# Nanobody replacements against a Gaiella occulta monooxygenase

The target is antibiotic biosynthesis monooxygenase from Gaiella occulta.

Target sequence: MQALEMARFRVAPERVTEMREKRKVALEALRGEFPGLVSEQLVRLDERTWMDLIVWDTRETADTAAERAPQIPEAAAYFGALDEVVAMEHGEVVHSG

Starting nanobody, numbered sequentially: EVQLVESGGGLVQAGDSLRLSCTASGRTFFLFSTAWFRQAPGKEREFVSVINTVVDITDYADSVRGRFSISADSAKNTVYLQMNSLKPEDTAVYYCAVPDNWSRRLMVEPEEYAHWGQGTQVTVSS

The predicted pose of the binder on its target:
């Protein structure tokens, strides 16, 4: 079953451009390392609050990616652009339309 | 889940050095702040040092600044606290801790940390 990674984070408005650029680079690196990255969406909830939604092909892949991504330089650089990660959760995708 | 194990404590004399290790299982070690706290008998836990490996920043309590040095070895999932010029006042149980979520802000309060090791005793005799 596919897994959904849900990360809610905050970023200062003046670093949004940097965050978007570093996120793009991080996703390229993650796709290269993990072919099981199915899709990604970046959602803005308010001026400072955003959500990353990433679909992984399996929960095992999602867990492995969460374990290894901090050691991937491009992913670490992306996190460095954020002010904080408010919540990081995983769920099972039980239906898709 | 993150599990933390401290090691390297012991009985030493004033002026000696010790190196504490905090080894993590799991993945949060390189993205999150890792901090050392200590607790002397009858006292509350107090902040000793913190490292944020994402932005490469460290900080220290004033009482240990210049004597203690915090560092990380990513290949071993380990954070070290090098303690030099030890004083009897440094006697305490030393704990390492990590938060659940990453923040750019250096976190110095125990309430900000979610995962704690069992502690390692450091005793400094005069």
């Amino acid at each position: 079953m596919q897994a959904l990674e849900m990360a809610r984070f905050r970023v200062a408005p003046e670093r949004v451009t940097e965050m978007r650029e570093k996120r793009k680079v991080a996703l390229e690196a993650l796709r290269g390392e993990f072919p099981g990255l199915v899709s990604e969406q970046l959602v803005r909830l308010d001026e400072r609050t955003w959500m990353d939604l990433i679909v992984w092909d399996t929960r095992e892949t999602a867990d492995t990616a969460a374990e290894r991504a901090p050691q991937i330089p491009e992913a670490a650089a992306y996190f460095g652009a954020l002010d904080e990660v408010v919540a990081m959760e995983h769920g099972e995708v039980v239906h898709s339309g | 889940e993150v599990q933390l194990v401290e090691s390297g404590g012991g009985l030493v004399q004033a002026g000696d050095s010790l190196r504490l290790s905090c080894t993590a299982s799991g993945r949060t070690f390189f993205l999150f702040s890792t901090a050392w706290f200590r607790q002397a008998p009858g006292k509350e836990r107090e902040f000793v040092s913190v490292i944020n490996t994402v932005v490469d920043i460290t900080d220290y309590a004033d009482s240990v600044r210049g004597r203690f040095s915090i560092s990380a070895d990513s290949a071993k999932n380990t954070v070290y606290l090098q303690m030099n010029s030890l004083k009897p006042e440094d006697t305490a149980v030393y704990y390492c801790a990590v938060p659940d979520n990453w923040s750019r802000r250096l976190m110095v309060e125990p309430e900000e940390y979610a995962h704690w090791g069992q502690g390692t005793q450091v005793t400094v005799s005069s």

All structures and effects on binding here are computed, reflecting how a model judges the interface, and none is measured.

## Step 1: N101A/R104Y

In the binder's CDR3, N101 touches target V85 and hydrogen-bonds to the V86 backbone. Binder R104 lies near target R15, forms a salt bridge with D83 and bonds to the G80 and D83 backbones. The pair is expected to hurt badly. No reliable pose emerges, perhaps because both side chains give up polar contacts.

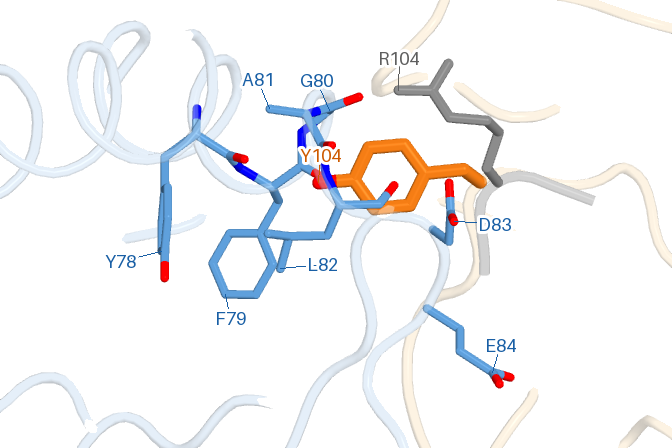
R104Y overlaid on the parent pose near target G80 and D83, with the old side chain gray, the new orange and the target blue. Each close-up shows one of several predicted models, with close polar atoms joined by dashes; only those that persist from model to model count as bonds in the text.

## Step 2: S103P/R104Y

Binder S103 grazes target D83 and E84, beside the R104 salt bridge. A large loss is expected, and the binder's placement is uncertain. Proline may strain the loop, while tyrosine lacks arginine's charge.

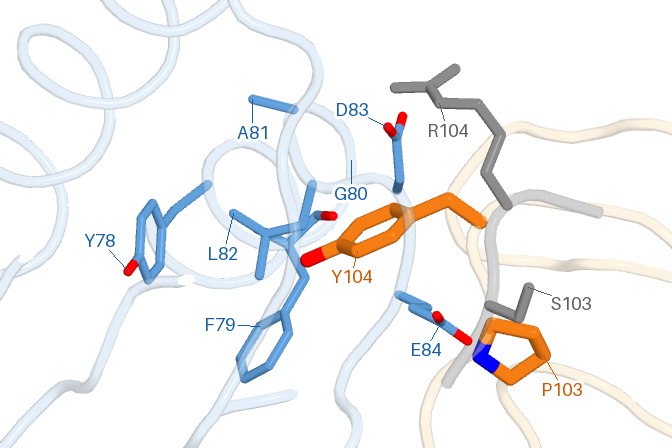
S103P/R104Y overlaid on the parent pose near target D83 and E84.

## Step 3: F30K/N101Y

Binder F30, in CDR1, has no lasting target contact, while N101 meets target V85 and V86. Together the replacements are expected to hurt severely. Without a dependable pose, neither can be singled out.

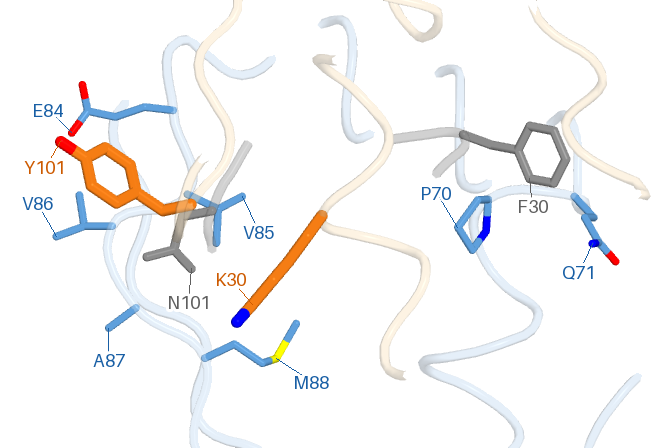
F30K/N101Y with target P70, Q71, V85 and V86.

## Step 4: R27L/F30Y/V55S

Binder R27 rests against target A66, F30 has no stable partner, and V55 in CDR2 brushes target G80. This set is expected to hurt. The complex is poorly defined, and these modest original contacts do not explain why.

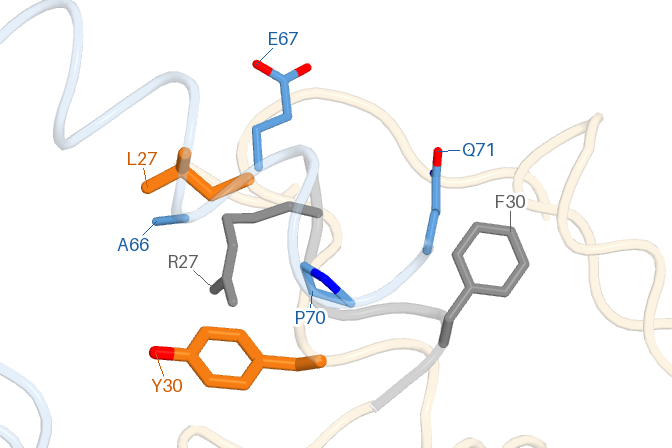
R27L/F30Y overlaid on the parent pose near target A66 and E67.

## Step 5: F30N/L31F/R104Y

Binder F30 and L31 do not consistently reach the target, whereas R104 pairs with target D83. The combination is expected to hurt greatly and yields no trustworthy pose. R104Y recurs across large losses, which suggests the arginine matters, although it never changes alone.

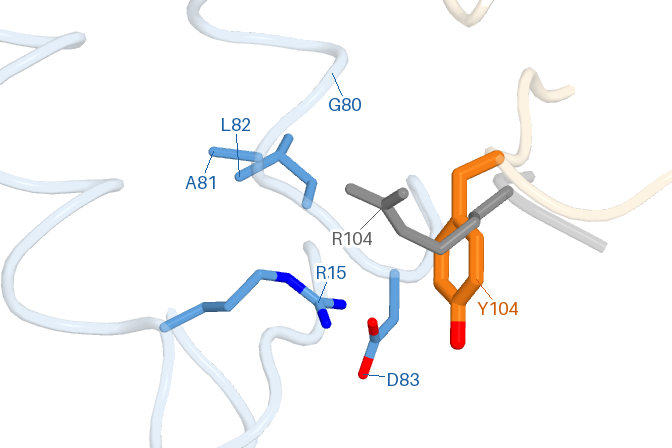
R104Y overlaid on the parent pose near target R15 and D83.

## Step 6: L31I/W102L

Binder L31 lacks a regular contact. W102 lies across target F79, G80 and L82 to E84, and pairs backbone to backbone with V85. These changes are expected to hurt heavily. The pose becomes uncertain, possibly because leucine cannot cover the surface that a flat ring does.

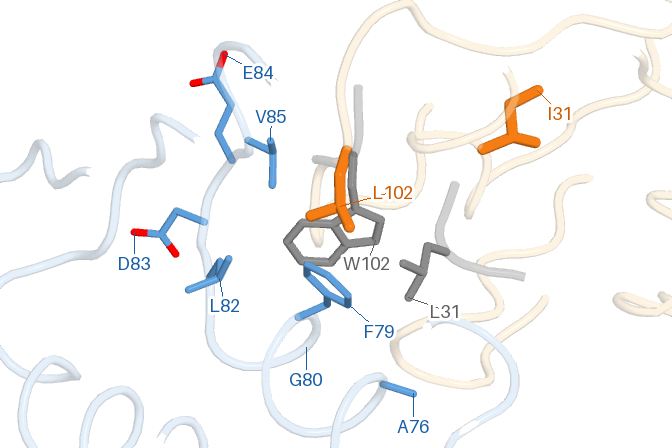
L31I/W102L with target F79, L82 and V85.

## Step 7: V54T/S103T/R104K

Binder V54 skims target A76, F79 and G80, S103 skims D83 and E84, and R104 bonds to G80 and D83. Though conservative, the replacements are expected to hurt, with no settled pose. Lysine keeps the charge, so arginine's hydrogen-bonding geometry may matter, but either threonine could be responsible.

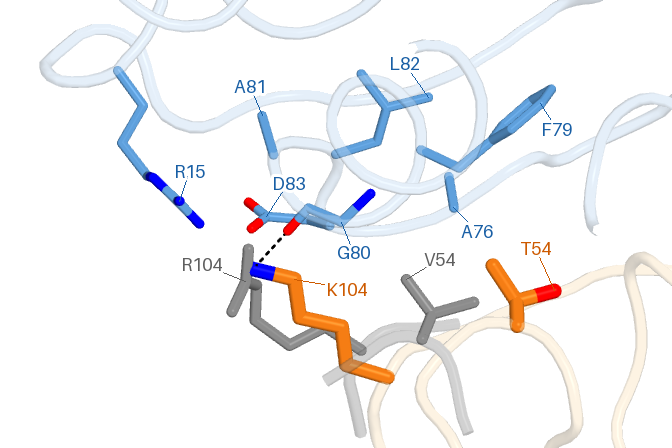
V54T/R104K with target A76, G80 and D83.

## Step 8: F30Q/V55M/R104G

Binder F30 has no firm contact, V55 just reaches target G80, and R104 lies against target R15 and D83. The expected harm is large, and the model cannot place the binder securely. Glycine removes the salt bridge and may loosen CDR3.

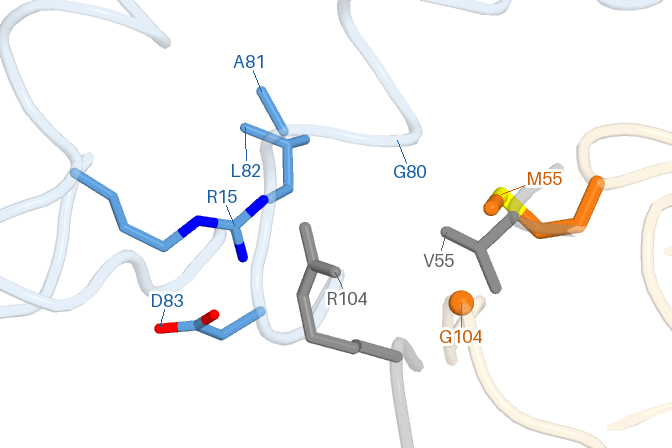
V55M/R104G with target R15, G80 and D83.

## Step 9: W102Y/S103N

Binder W102 covers the target from F79 to E84, and S103 only grazes D83 and E84. The pair is expected to help and becomes the parent sequence. Y102 touches target F79, L82 and V85, keeping the backbone bond to V85, while N103 settles against E84. The smaller ring may suit this hydrophobic patch, or the longer polar neighbor may supply the gain.

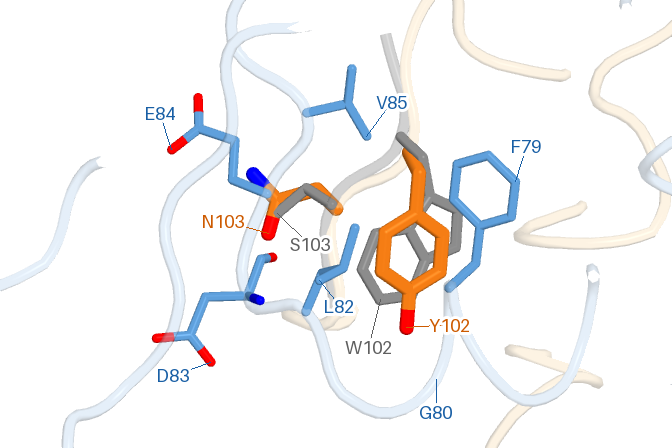
W102Y/S103N with target F79, L82, E84 and V85.

## Step 10: G26Y/T28I/Y102R

In CDR1, binder G26 brushes target E67 and T28 brushes P70. Binder Y102 sits against target F79, L82 and V85. Changing all three is expected to hurt sharply. No credible pose results, plausibly because a charged arginine suits that nonpolar patch poorly.

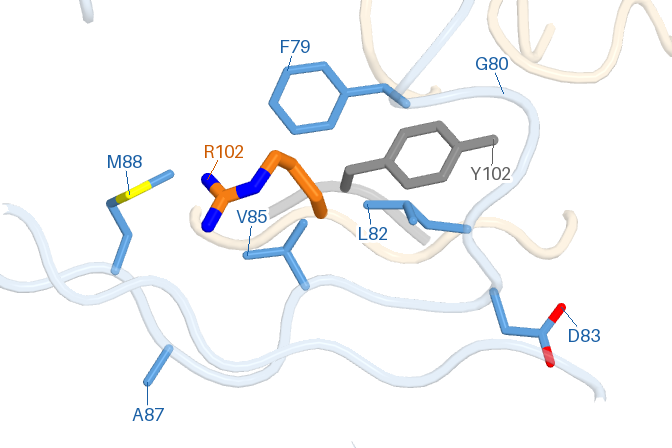
Y102R overlaid on the parent pose near target F79, L82 and V85.

## Step 11: L31Y/V55L/N101P

Binder L31 has no persistent partner, V55 leans on target G80, and N101 now only skims V85 and V86. This trio is expected to hurt considerably, leaving the pose unresolved. Proline could distort the backbone beside the bond between binder Y102 and target V85.

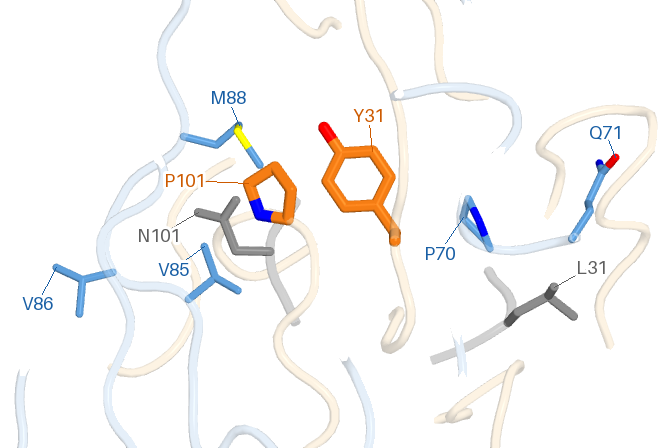
L31Y/N101P with target P70, V85 and V86.

## Step 12: V54F/R104E

Binder V54 touches target G80. R104 still bonds to the target's G80 and D83 backbones, though this parent shows no salt bridge. The variant is expected to hurt badly and has no convincing pose. Glutamate may be repelled by D83 despite nearby R15, and phenylalanine may crowd the helix at G80.

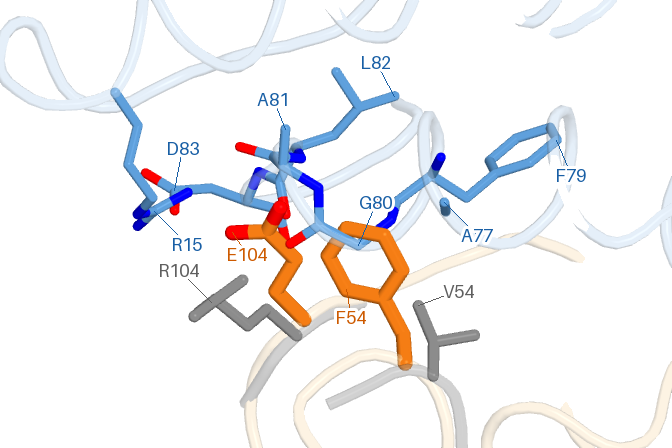
V54F/R104E overlaid on the parent pose near target R15, G80 and D83.

## Step 13: L31I/D100E/N101Y

Binder L31 and D100 make no sustained target contact, and N101 lightly meets target V85 and V86. These replacements are expected to help, and all enter the parent sequence. Y101 extends along the target strand from V85 to M88, and binder V54 gains contact with A76. I31 and E100 remain unengaged, so the ring's broad coverage is the likeliest explanation. Its poor showing in step 3 may reflect F30K or the earlier parent.

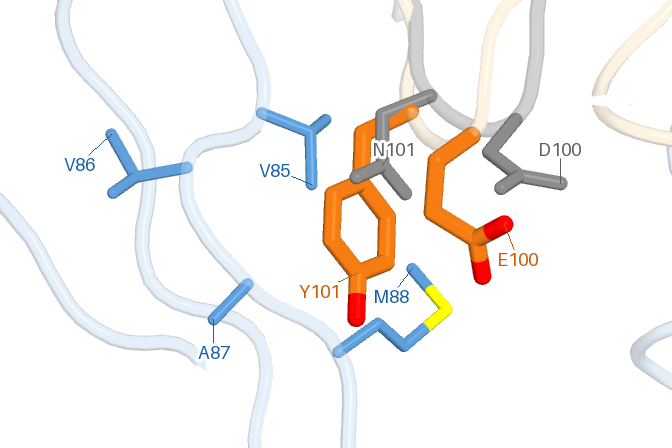
D100E/N101Y with target V85, V86, A87 and M88.

## Step 14: G26P/Y102A

Binder G26 lies at the edge of target E67, and Y102 contacts F79, L82 and V85. The change is expected to hurt severely, with no assured placement. Alanine probably leaves the hydrophobic patch uncovered, and proline may also restrict CDR1.

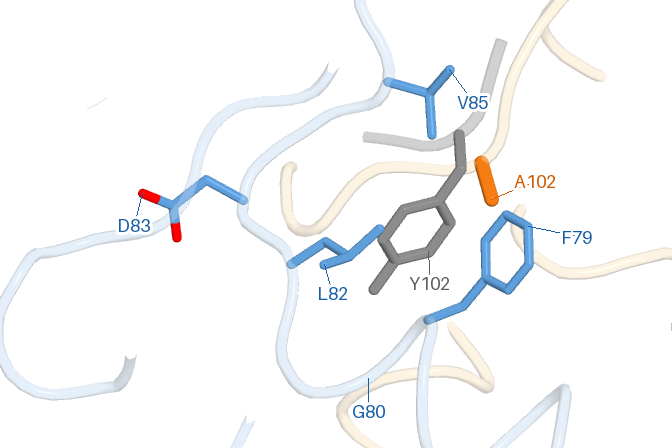
Y102A overlaid on the parent pose near target F79, L82 and V85.

## Step 15: F29Y/Y102F/R104L

Binder F29 touches target A66 and M88, Y102 covers the F79 patch, and R104 bonds to G80 and D83. Together these are expected to hurt greatly. The pose is unreliable. Leucine's inability to form side-chain hydrogen bonds is a plausible cause, though losing the Y102 hydroxyl may contribute.

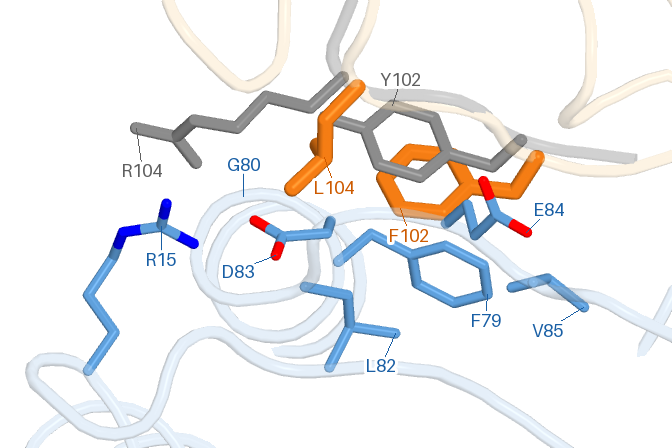
Y102F/R104L overlaid on the parent pose near target R15, F79 and D83.

## Step 16: T28K/V54D

Binder T28 now hydrogen-bonds to the target's E67 backbone, and V54 rests on A76 and G80. Both changes add charge, and the pair is expected to hurt heavily. No clear pose remains. Lysine may overreach the short bond, while aspartate would face a nonpolar helix surface.

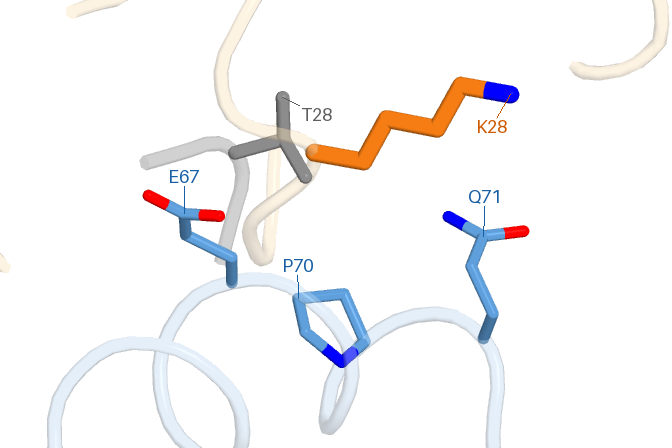
T28K with target E67, P70 and Q71.

## Step 17: F32Y/Y101I

Binder F32 contacts target P70, A76 and F79, and Y101 spans V85 to M88. A large setback is expected. Y32 keeps only F79, and I101 only V86. Binder I31 gains target P70, but Y102 loses L82 and N103 loses E84. The added hydroxyl may fit the nonpolar site poorly, and isoleucine seems too short to span the strand.

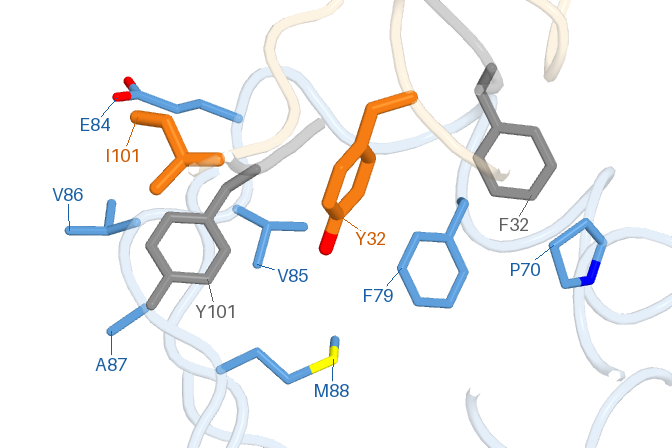
F32Y/Y101I with target P70, F79 and V85 to M88.

## Step 18: F29Y/V55L

Binder F29 lies against target A66 and M88, and V55 against G80. The pair is expected to help and is kept. Y29 and L55 retain those partners, while binder R104 adds a hydrogen bond to the target's L82 backbone. A subtle repositioning may be responsible, but the contacts do not show which replacement causes it. Their losses in steps 11 and 15 may therefore stem from the accompanying changes.

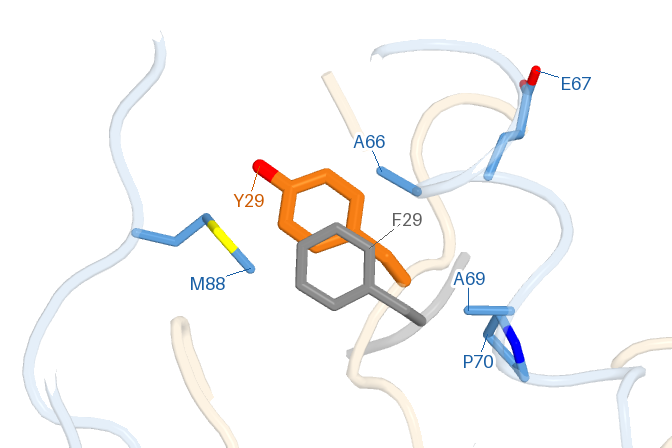
F29Y with target A66, P70 and M88.

## The final design and what the target favors

The best design carries F29Y/L31I/V55L/D100E/N101Y/W102Y/S103N. Its modelled interface is confident, and it is predicted to bind far better than the starting nanobody.

Final sequence: EVQLVESGGGLVQAGDSLRLSCTASGRTYFIFSTAWFRQAPGKEREFVSVINTVLDITDYADSVRGRFSISADSAKNTVYLQMNSLKPEDTAVYYCAVPEYYNRRLMVEPEEYAHWGQGTQVTVSS

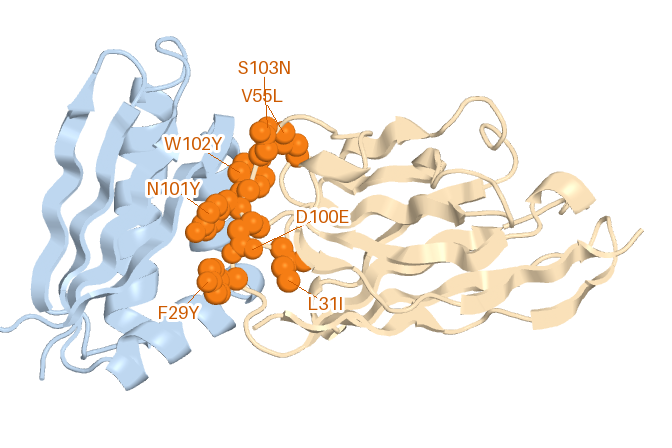
The final complex, with the target pale blue, the binder pale orange and the changed side chains as orange spheres.

The predictions favor a CDR3 that follows the target's D83 to M88 strand. Tyrosine at binder position 101 covers target V85 to M88 and bonds to the M88 backbone. Tyrosine at 102 meets F79, L82 and V85, and asparagine at 103 hydrogen-bonds to E84. Arginine at 104 bonds to the G80, L82 and D83 backbones, and every variant that replaces it fares worse, despite the like charge of nearby target R15.

Around this core, the predictions favor aromatic and aliphatic side chains. Binder Y29 meets target A66 and M88, F30 now reaches F79 and M88, and F32 covers P70, A76 and F79. Binder V54 and L55 lie against the helix at G80, while the small, polar T28 bonds to the target's E67 backbone.

The predictions argue against nonaromatic residues at binder position 102, proline at 101 or 103, charge at 28 or 54, and giving up F30 or R104. Because every step combines replacements, each of these preferences remains an inference.